# Sequence variants of a minibinder against Ephrin-B2

The target is Ephrin-B2: MAVRRDSVWKYCWGVLMVLCRTAISRSIVLEPIYWNSSNSKFLPGQGLVLYPQIGDKLDIICPKVDSKTVGQYEYYKVYMVDKDQADRCTIKKENTPLLNCARPDQDVKFTIKFQEFSPNLWGLEFQKNRDYYIISTSNGSLEGLDNQEGGVCQTRAMKILMKVGQDASSAGSTRHNDPTRRPELEAGTNGRSSTTSPFVKPNPGIAA

The starting binder is: QIKKFIIMEKIVKTIKKELYSQVRNIRREINRELGIIPETPFEDNPLDNYLSEIMEKITEIITNILMIIILLQ

In silico complex, binder last:
């Protein structure tokens, strides 16, 4: 077969598309979230809304007793939940916490990697254009660490809504395609939601 | 041309899903044979980080090859 100009042109386009794909694809480390009651990013009645992209990383950091800020330590178990659980501020016994803030003198954090697939047996997997929710039903005290409802989710709006692969743009927004993505807090968004959990499930049988 | 990219992205996603599933199956089998208790997601695990990096590189190579093949059609 002779090499034609159409074949050369298609090869050039293929190489260009590969180069553009690699040049456009950017992963960032999002600003860490400190899980404590003094964090003003948890807005009353709303919580914290983030727009992570596939490939991003996010640290959720437990409270730590520092010598200079020694007040009462805040005890939390932090869970990934579905929309209904986040709205009602409830967890179930089968929920496994992502983060257990129960060691006041230690650095404890959980790093979320916004990846579609994970090689980890308990790894989180995220889908583009899906919403994911993080809450704690703990009340901050050791006695209320294992609360299964209410807690700081209800009393302090300590909940995170992660709108993965979604643009923060809406009517009135002036920031689009910002390479340094920042959370944009927004009320009154489209109510249609996915109930998909990002947990990798070893479920052997029933799709449900 | 846009239709070809959509098909390529779907194929890559399917291949990636299967590759990661097989890695997890192998890890479960090894854990079962050795009596190892599975790790939890709230622990930092250097092996998971390393595996994730390798799997992403393999997937990128596969994507690039498929893109060239499909666009040359």

No measurements enter this account; all structures and outcomes are computed predictions.

## 1. R24H and E39Y

The pair R24H and E39Y merits attention because it greatly impairs predicted binding. In the starting design, binder Arg24 hydrogen-bonds to the backbone of target Ser118 and forms a salt bridge with target Glu125, while the backbone of binder Glu39 bonds to target Trp122. The variant cannot be placed reliably on the target, so its contacts offer no explanation. The starting design remains the parent, meaning the best design so far, from which the next variant is made.

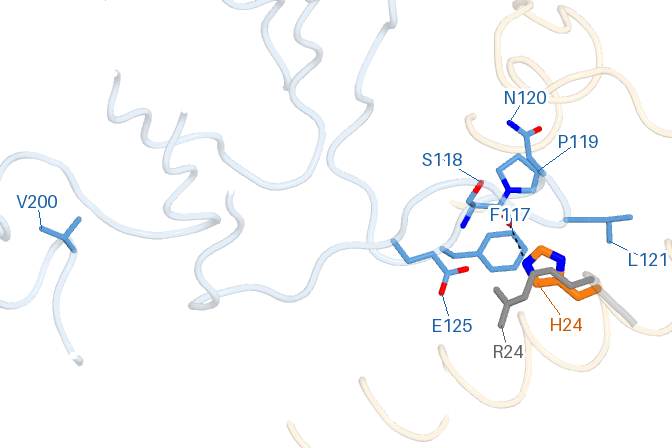
R24H, with the old side chain in gray, the new one in orange and target residues, including Ser118, Pro119 and Glu125, in blue. Each close-up shows one of several predicted models, with close polar atoms joined by dashes; the text goes by what most predictions agree on, which may be fewer bonds.

## 2. Y20F and N49L

What Y20F and N49L do, in essence, is strengthen predicted binding. In the binder's first helix, Phe20 keeps the tyrosine's contacts with target Phe117, Ser118 and Pro119, so the hydroxyl appears dispensable. In its second helix, Leu49 exchanges the asparagine's hydrogen bond to target Lys113 for packing against target Thr111. Nonpolar side chains may be cheaper to bury at these sites, although the two contributions cannot be separated. Both edits are carried forward.

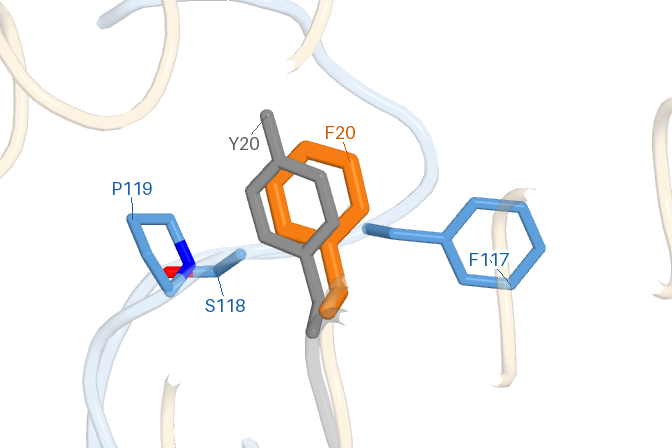
Y20F beside target Phe117, Ser118 and Pro119.

## 3. E53R and L72K

Two edits are made to the binder, E53R and L72K, and the predicted outcome is a steep decline in binding. In the parent, Glu53 lies just within reach of target Lys57 and Lys113, and Leu72 rests against target Lys10 and Tyr11. Both edits bring positive charge near lysines, which makes repulsion plausible, but no dependable model of the complex emerges to support this. The parent is retained.

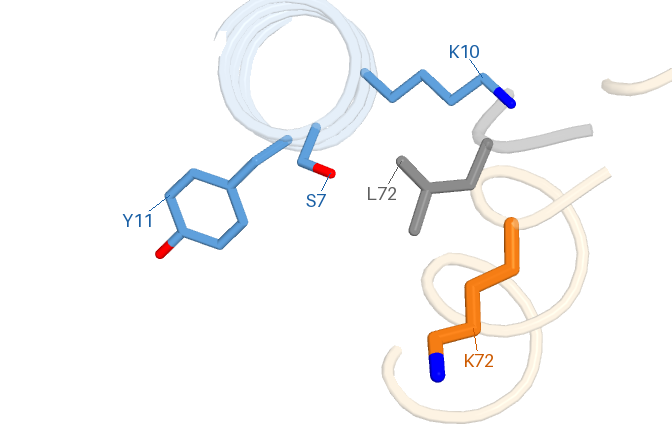
L72K with target Ser7, Lys10 and Tyr11.

## 4. P41E and S52W

P41E with S52W is of interest because it severely weakens modelled binding. Pro41, in the binder's connecting loop, lies against target Thr96 and Trp122, whereas Glu41 only grazes Thr96. Binder Trp52 preserves the serine's hydrogen bond to target Gln115 and extends its packing to target Lys57 and Pro119. The added surface brings no net benefit, perhaps because the loop loses its hold or the indole crowds its site. Neither edit is kept.

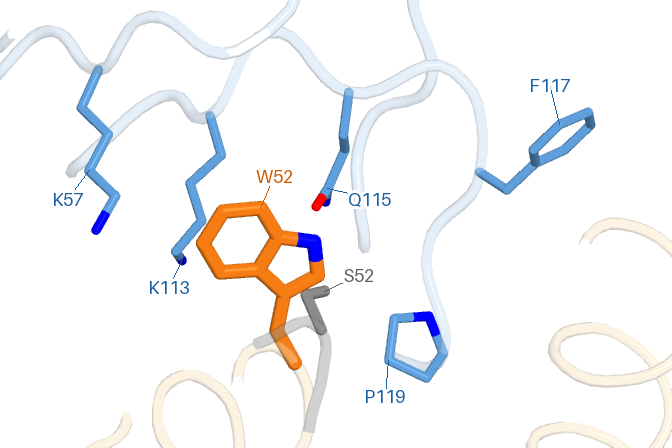
S52W among target Lys57, Lys113, Gln115 and Pro119.

## 5. F42L and I68N

The effect of F42L and I68N is to reduce predicted binding. Binder residue 42 moves from target Pro97 to Asn100, and binder Asn68 fails to maintain the isoleucine's contact with target Tyr11. Binder Met67 also parts from target Met17. A loss of nonpolar packing, in the loop or near the end of the second helix, is a likely cause. The parent stands.

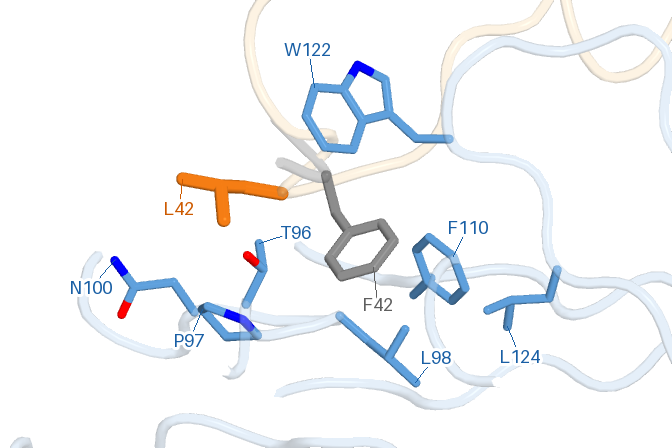
F42L with target Pro97, Leu98, Asn100 and Phe110.

## 6. N64D and M67I

The binder receives N64D and M67I, and predicted binding shows essentially no change. Binder Asp64 still touches target Val18 and adds a salt bridge to target Arg21. Binder Ile67 also settles on Val18, giving up the longer methionine's contacts with target Met17 and Arg21. A gain may offset a loss, or both edits may matter little. Neither is adopted.

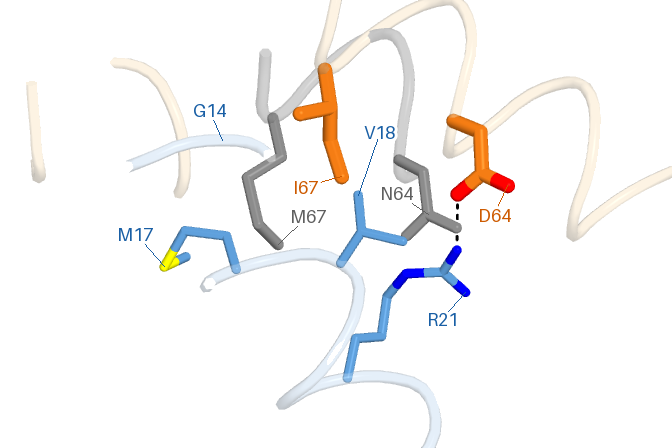
M67I and N64D facing target Met17, Val18 and Arg21.

## 7. E53D and E56D

E53D and E56D deserve notice because together they improve predicted binding. Each shortens an acidic side chain on the binder's second helix by one methylene group. Where Glu53 only brushes target Lys57 and Lys113, Asp53 forms salt bridges with both, and Asp56 preserves the glutamate's bridge to Lys113. The backbone of binder Pro41 also gains a hydrogen bond to target Asn120. The shorter acids probably hold their charges in better register with the lysines. This variant becomes the parent.

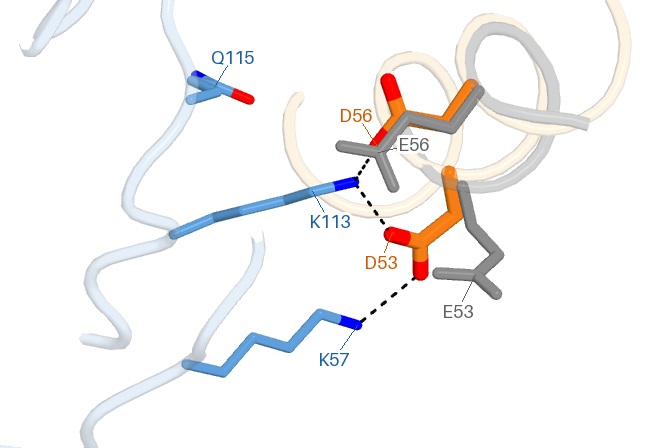
E53D and E56D with target Lys57, Lys113 and Gln115.

## 8. N45M and I68R

What N45M and I68R do is sharply reduce predicted binding. Binder Asn45 lies against target Phe110 and hydrogen-bonds to the backbone of target Thr111, while binder Ile68 contacts target Tyr11. Neither replacement finds a stable partner, and the binder shifts on the target, losing the bridge from its Glu60 to target Arg21. Methionine lacks the amide for that backbone bond, and arginine may be ill suited to a nonpolar contact. Both edits are discarded.

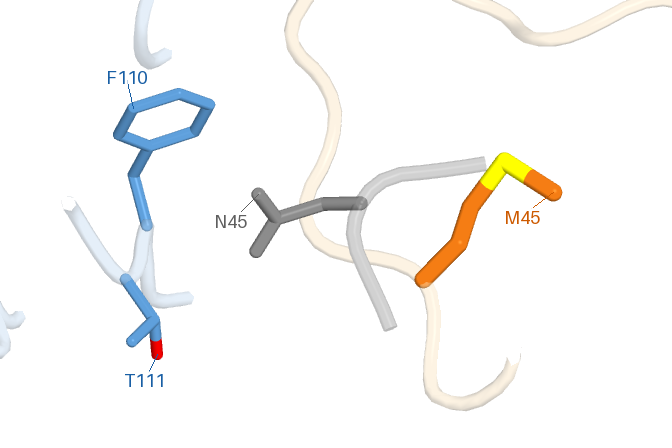
N45M beside target Phe110 and Thr111.

## 9. K13Y and M55L

The edits K13Y and M55L are introduced, and the computed outcome is an improvement in binding. Binder Tyr13 gives up the lysine's salt bridge to target Glu116 but stays against target Phe117, where pairing aromatic rings may be favorable. Binder residue 55 makes no lasting target contact as methionine or leucine, so any contribution from it is presumably indirect. Both edits pass into the parent.

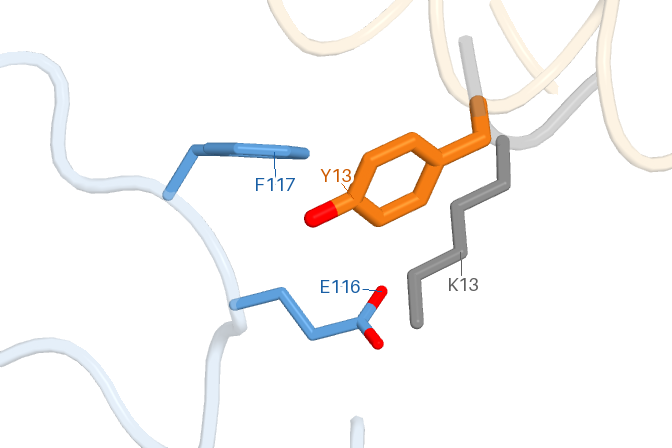
K13Y with target Glu116 and Phe117.

## 10. F20I and E60F

F20I with E60F is instructive because it impairs predicted binding. Binder Ile20 still meets target Phe117 and Ser118 but, unlike phenylalanine, does not reach target Pro119, against which binder Arg27 also ceases to pack. Binder Phe60 rests on target Thr22, replacing an acid loosely associated with target Arg21. The decline may reflect the missing ring at position 20, the missing charge at 60, or both. The parent is unchanged.

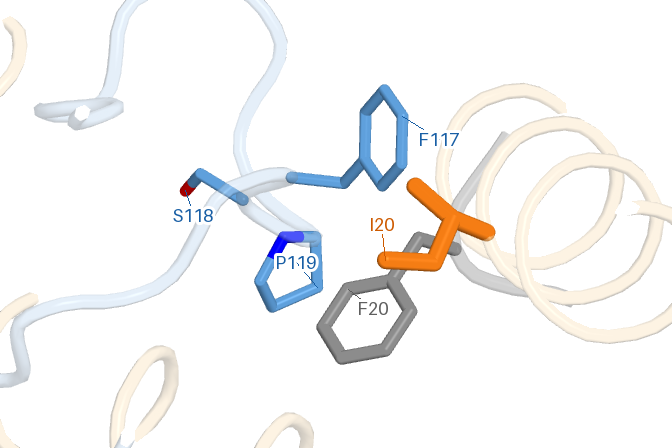
F20I with target Phe117, Ser118 and Pro119.

## 11. Y13H and N45Q

In effect, Y13H and N45Q leave predicted binding about where it is. Binder His13 keeps a ring against target Phe117 and adds a hydrogen bond to target Glu116. Binder Gln45, like asparagine, contacts target Phe110 and bonds to the backbone of target Thr111. Conserving the ring and the amide may explain the tolerance. The edits are not carried forward.

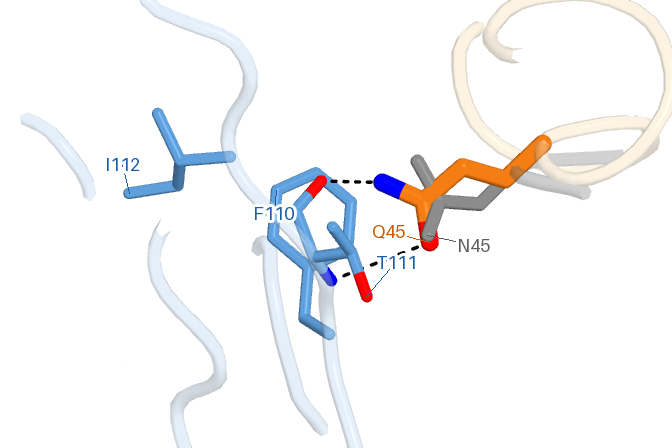
N45Q alongside target Phe110, Thr111 and Ile112.

## 12. T40S and E60D

The binder is altered by T40S and E60D, and the result is stronger predicted binding. In its loop, Ser40 retains little of the threonine's contact with target Thr96. In its second helix, Asp60 forms a salt bridge with target Arg21, which Glu60 scarcely reaches in the parent. That bridge is the more evident explanation, although neither edit is tested alone. Both are kept in the new parent.

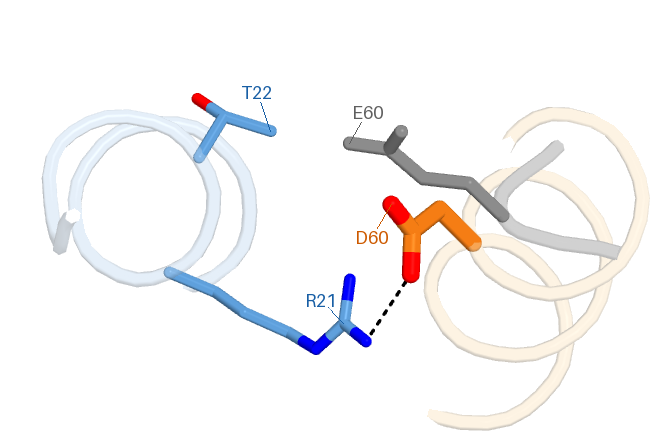
E60D with target Arg21 and Thr22.

## 13. K17G and R27M

K17G and R27M warrant a look because they weaken modelled binding. Binder Gly17 all but loses the lysine's packing against target Phe117, and glycine may also destabilize the first helix. Binder Arg27 hydrogen-bonds to the backbone of target Pro119 and lies against target Asn120, whereas Met27 has no persistent partner. Either loss could loosen the hold on this target loop, and the parent is retained.

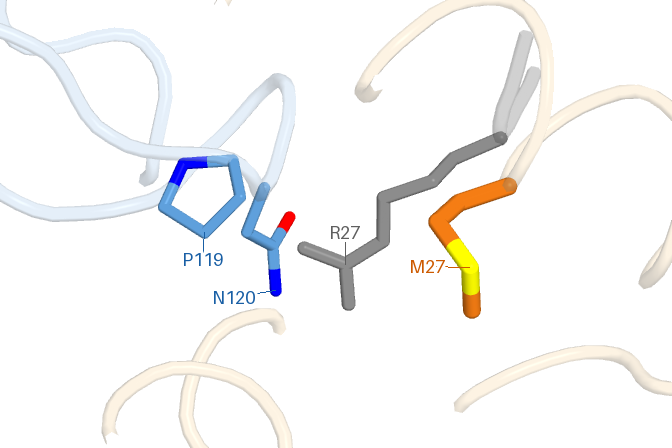
R27M near target Pro119 and Asn120.

## 14. Y13F and R24A

The net effect of Y13F and R24A is to leave predicted binding much the same. Binder Phe13 contacts target Phe117 as tyrosine does. Binder Ala24 forfeits the arginine's hydrogen bond to target Ser118 and its bridge to Glu125, yet fits against target Pro119, Asn120 and Leu121, and binder Arg28 gains contact with Leu121. The polar contacts of Arg24 therefore seem dispensable in this background. The parent stays in place.

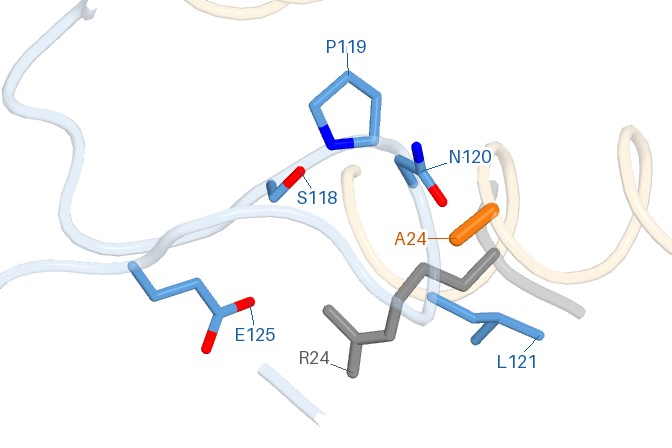
R24A with target Ser118, Pro119, Asn120, Leu121 and Glu125.

## 15. R27F and D48V

With R27F and D48V made to the binder, the predicted outcome is a decline in binding. Binder Phe27 touches target Pro119 without the arginine's bond to its backbone. Binder Val48 meets target Pro119 and Asn120 without the aspartate's hydrogen bond to Asn120, and the bond from binder Pro41 to that residue also disappears. Nonpolar contact appears to be a poor substitute for hydrogen bonding here. Neither edit is retained.

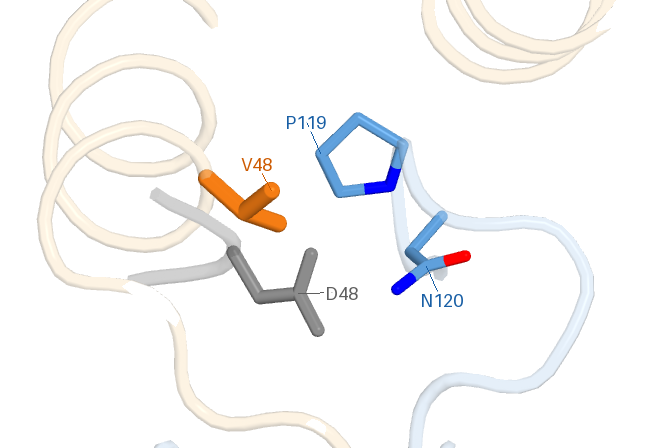
D48V beside target Pro119 and Asn120.

## 16. F42M and M67W

F42M with M67W is informative because it lowers predicted affinity. Binder Phe42 sits among target Thr96, Pro97, Leu98, Phe110 and Leu124, of which Met42 keeps only Leu98 and Phe110. Binder Trp67, despite its size, loses the methionine's contacts with target Met17 and Arg21. Shape probably matters at these sites as well as hydrophobicity. The variant is set aside.

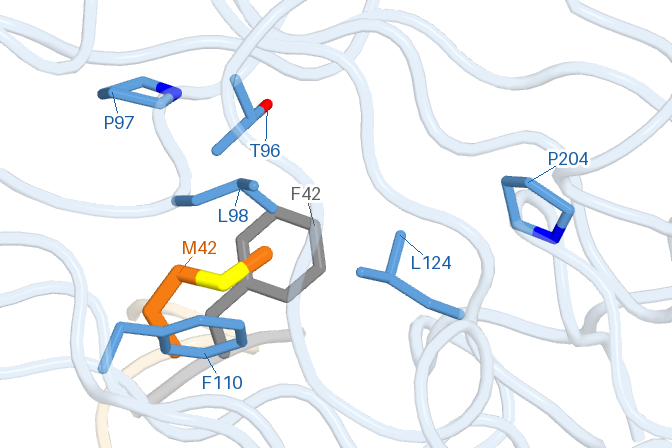
F42M among target Thr96, Pro97, Leu98, Phe110 and Leu124.

## 17. L49A and D60N

What L49A and D60N do is greatly diminish predicted binding. Binder Ala49 seems too short to reach target Thr111 as leucine does, and binder Asn60 offers target Arg21 a neutral hydrogen bond in place of a salt bridge. Farther away, binder Arg27 and Pro41 lose contacts with target Asn120, suggesting that the disturbance spreads along the interface. The parent is kept.

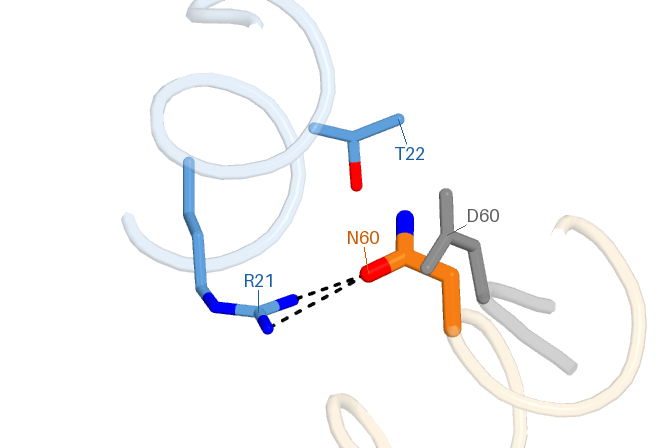
D60N with target Arg21 and Thr22.

## 18. R27M and P41A

The edits R27M and P41A are made, and the outcome is a large fall in predicted binding. Binder Met27 again lacks the arginine's contacts with target Pro119 and Asn120. Binder Ala41 merely skims target Leu98, losing the proline's packing against target Trp122 and its backbone bond to Asn120. Since R27M costs less when paired with K17G, P41A probably adds to the damage, perhaps by making the loop less rigid. Neither edit is adopted.

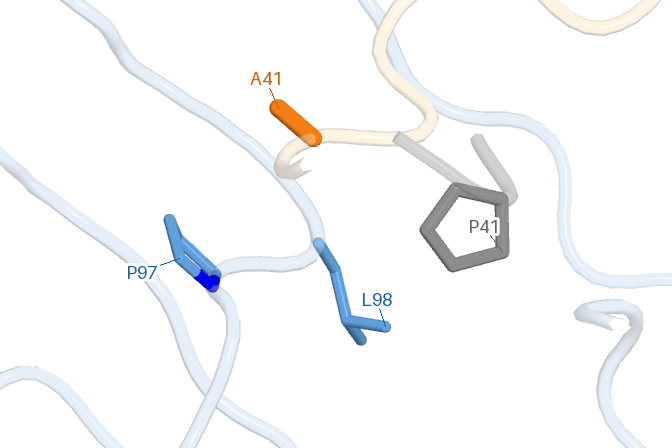
P41A with target Pro97 and Leu98, the old binder superimposed on the new pose.

## The best design and the preferences of the target

Variant 12 is the best overall, carrying K13Y, Y20F, T40S, N49L, E53D, M55L, E56D and E60D. It is predicted to bind far better than the starting design, and its interface is modelled with confidence.

Its sequence is: QIKKFIIMEKIVYTIKKELFSQVRNIRREINRELGIIPESPFEDNPLDLYLSDILDKITDIITNILMIIILLQ

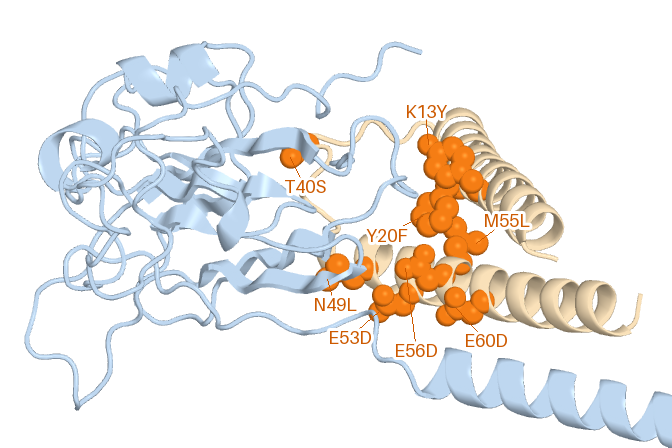
The whole final complex, with the target in pale blue, the binder in pale orange and side chains that differ from the start as orange spheres.

Because the edits come in pairs, preferences at single positions remain inferences. Along the target loop from Phe117 to Trp122, the predictions favor aromatic rings at binder positions 13 and 20, hydrogen bonds from binder Arg27 and Asp48, and proline at 41. Around target Phe110 and Thr111, they favor binder Phe42, an amide at 45 and leucine at 49. Opposite target Lys57, Lys113 and Arg21, they favor aspartates at binder positions 53, 56 and 60, followed by nonpolar residues at 67, 68, 71 and 72 against the target helix.

Binder position 24 tolerates alanine, and position 13 accepts several rings. The predictions disfavor positive charge near the target's lysines, nonpolar replacements at binder positions 27, 45 and 48, smaller side chains at 20, 42 and 49, and loss of Pro41. Neither variant that adds a tryptophan, at 52 or 67, matches its parent in predicted binding.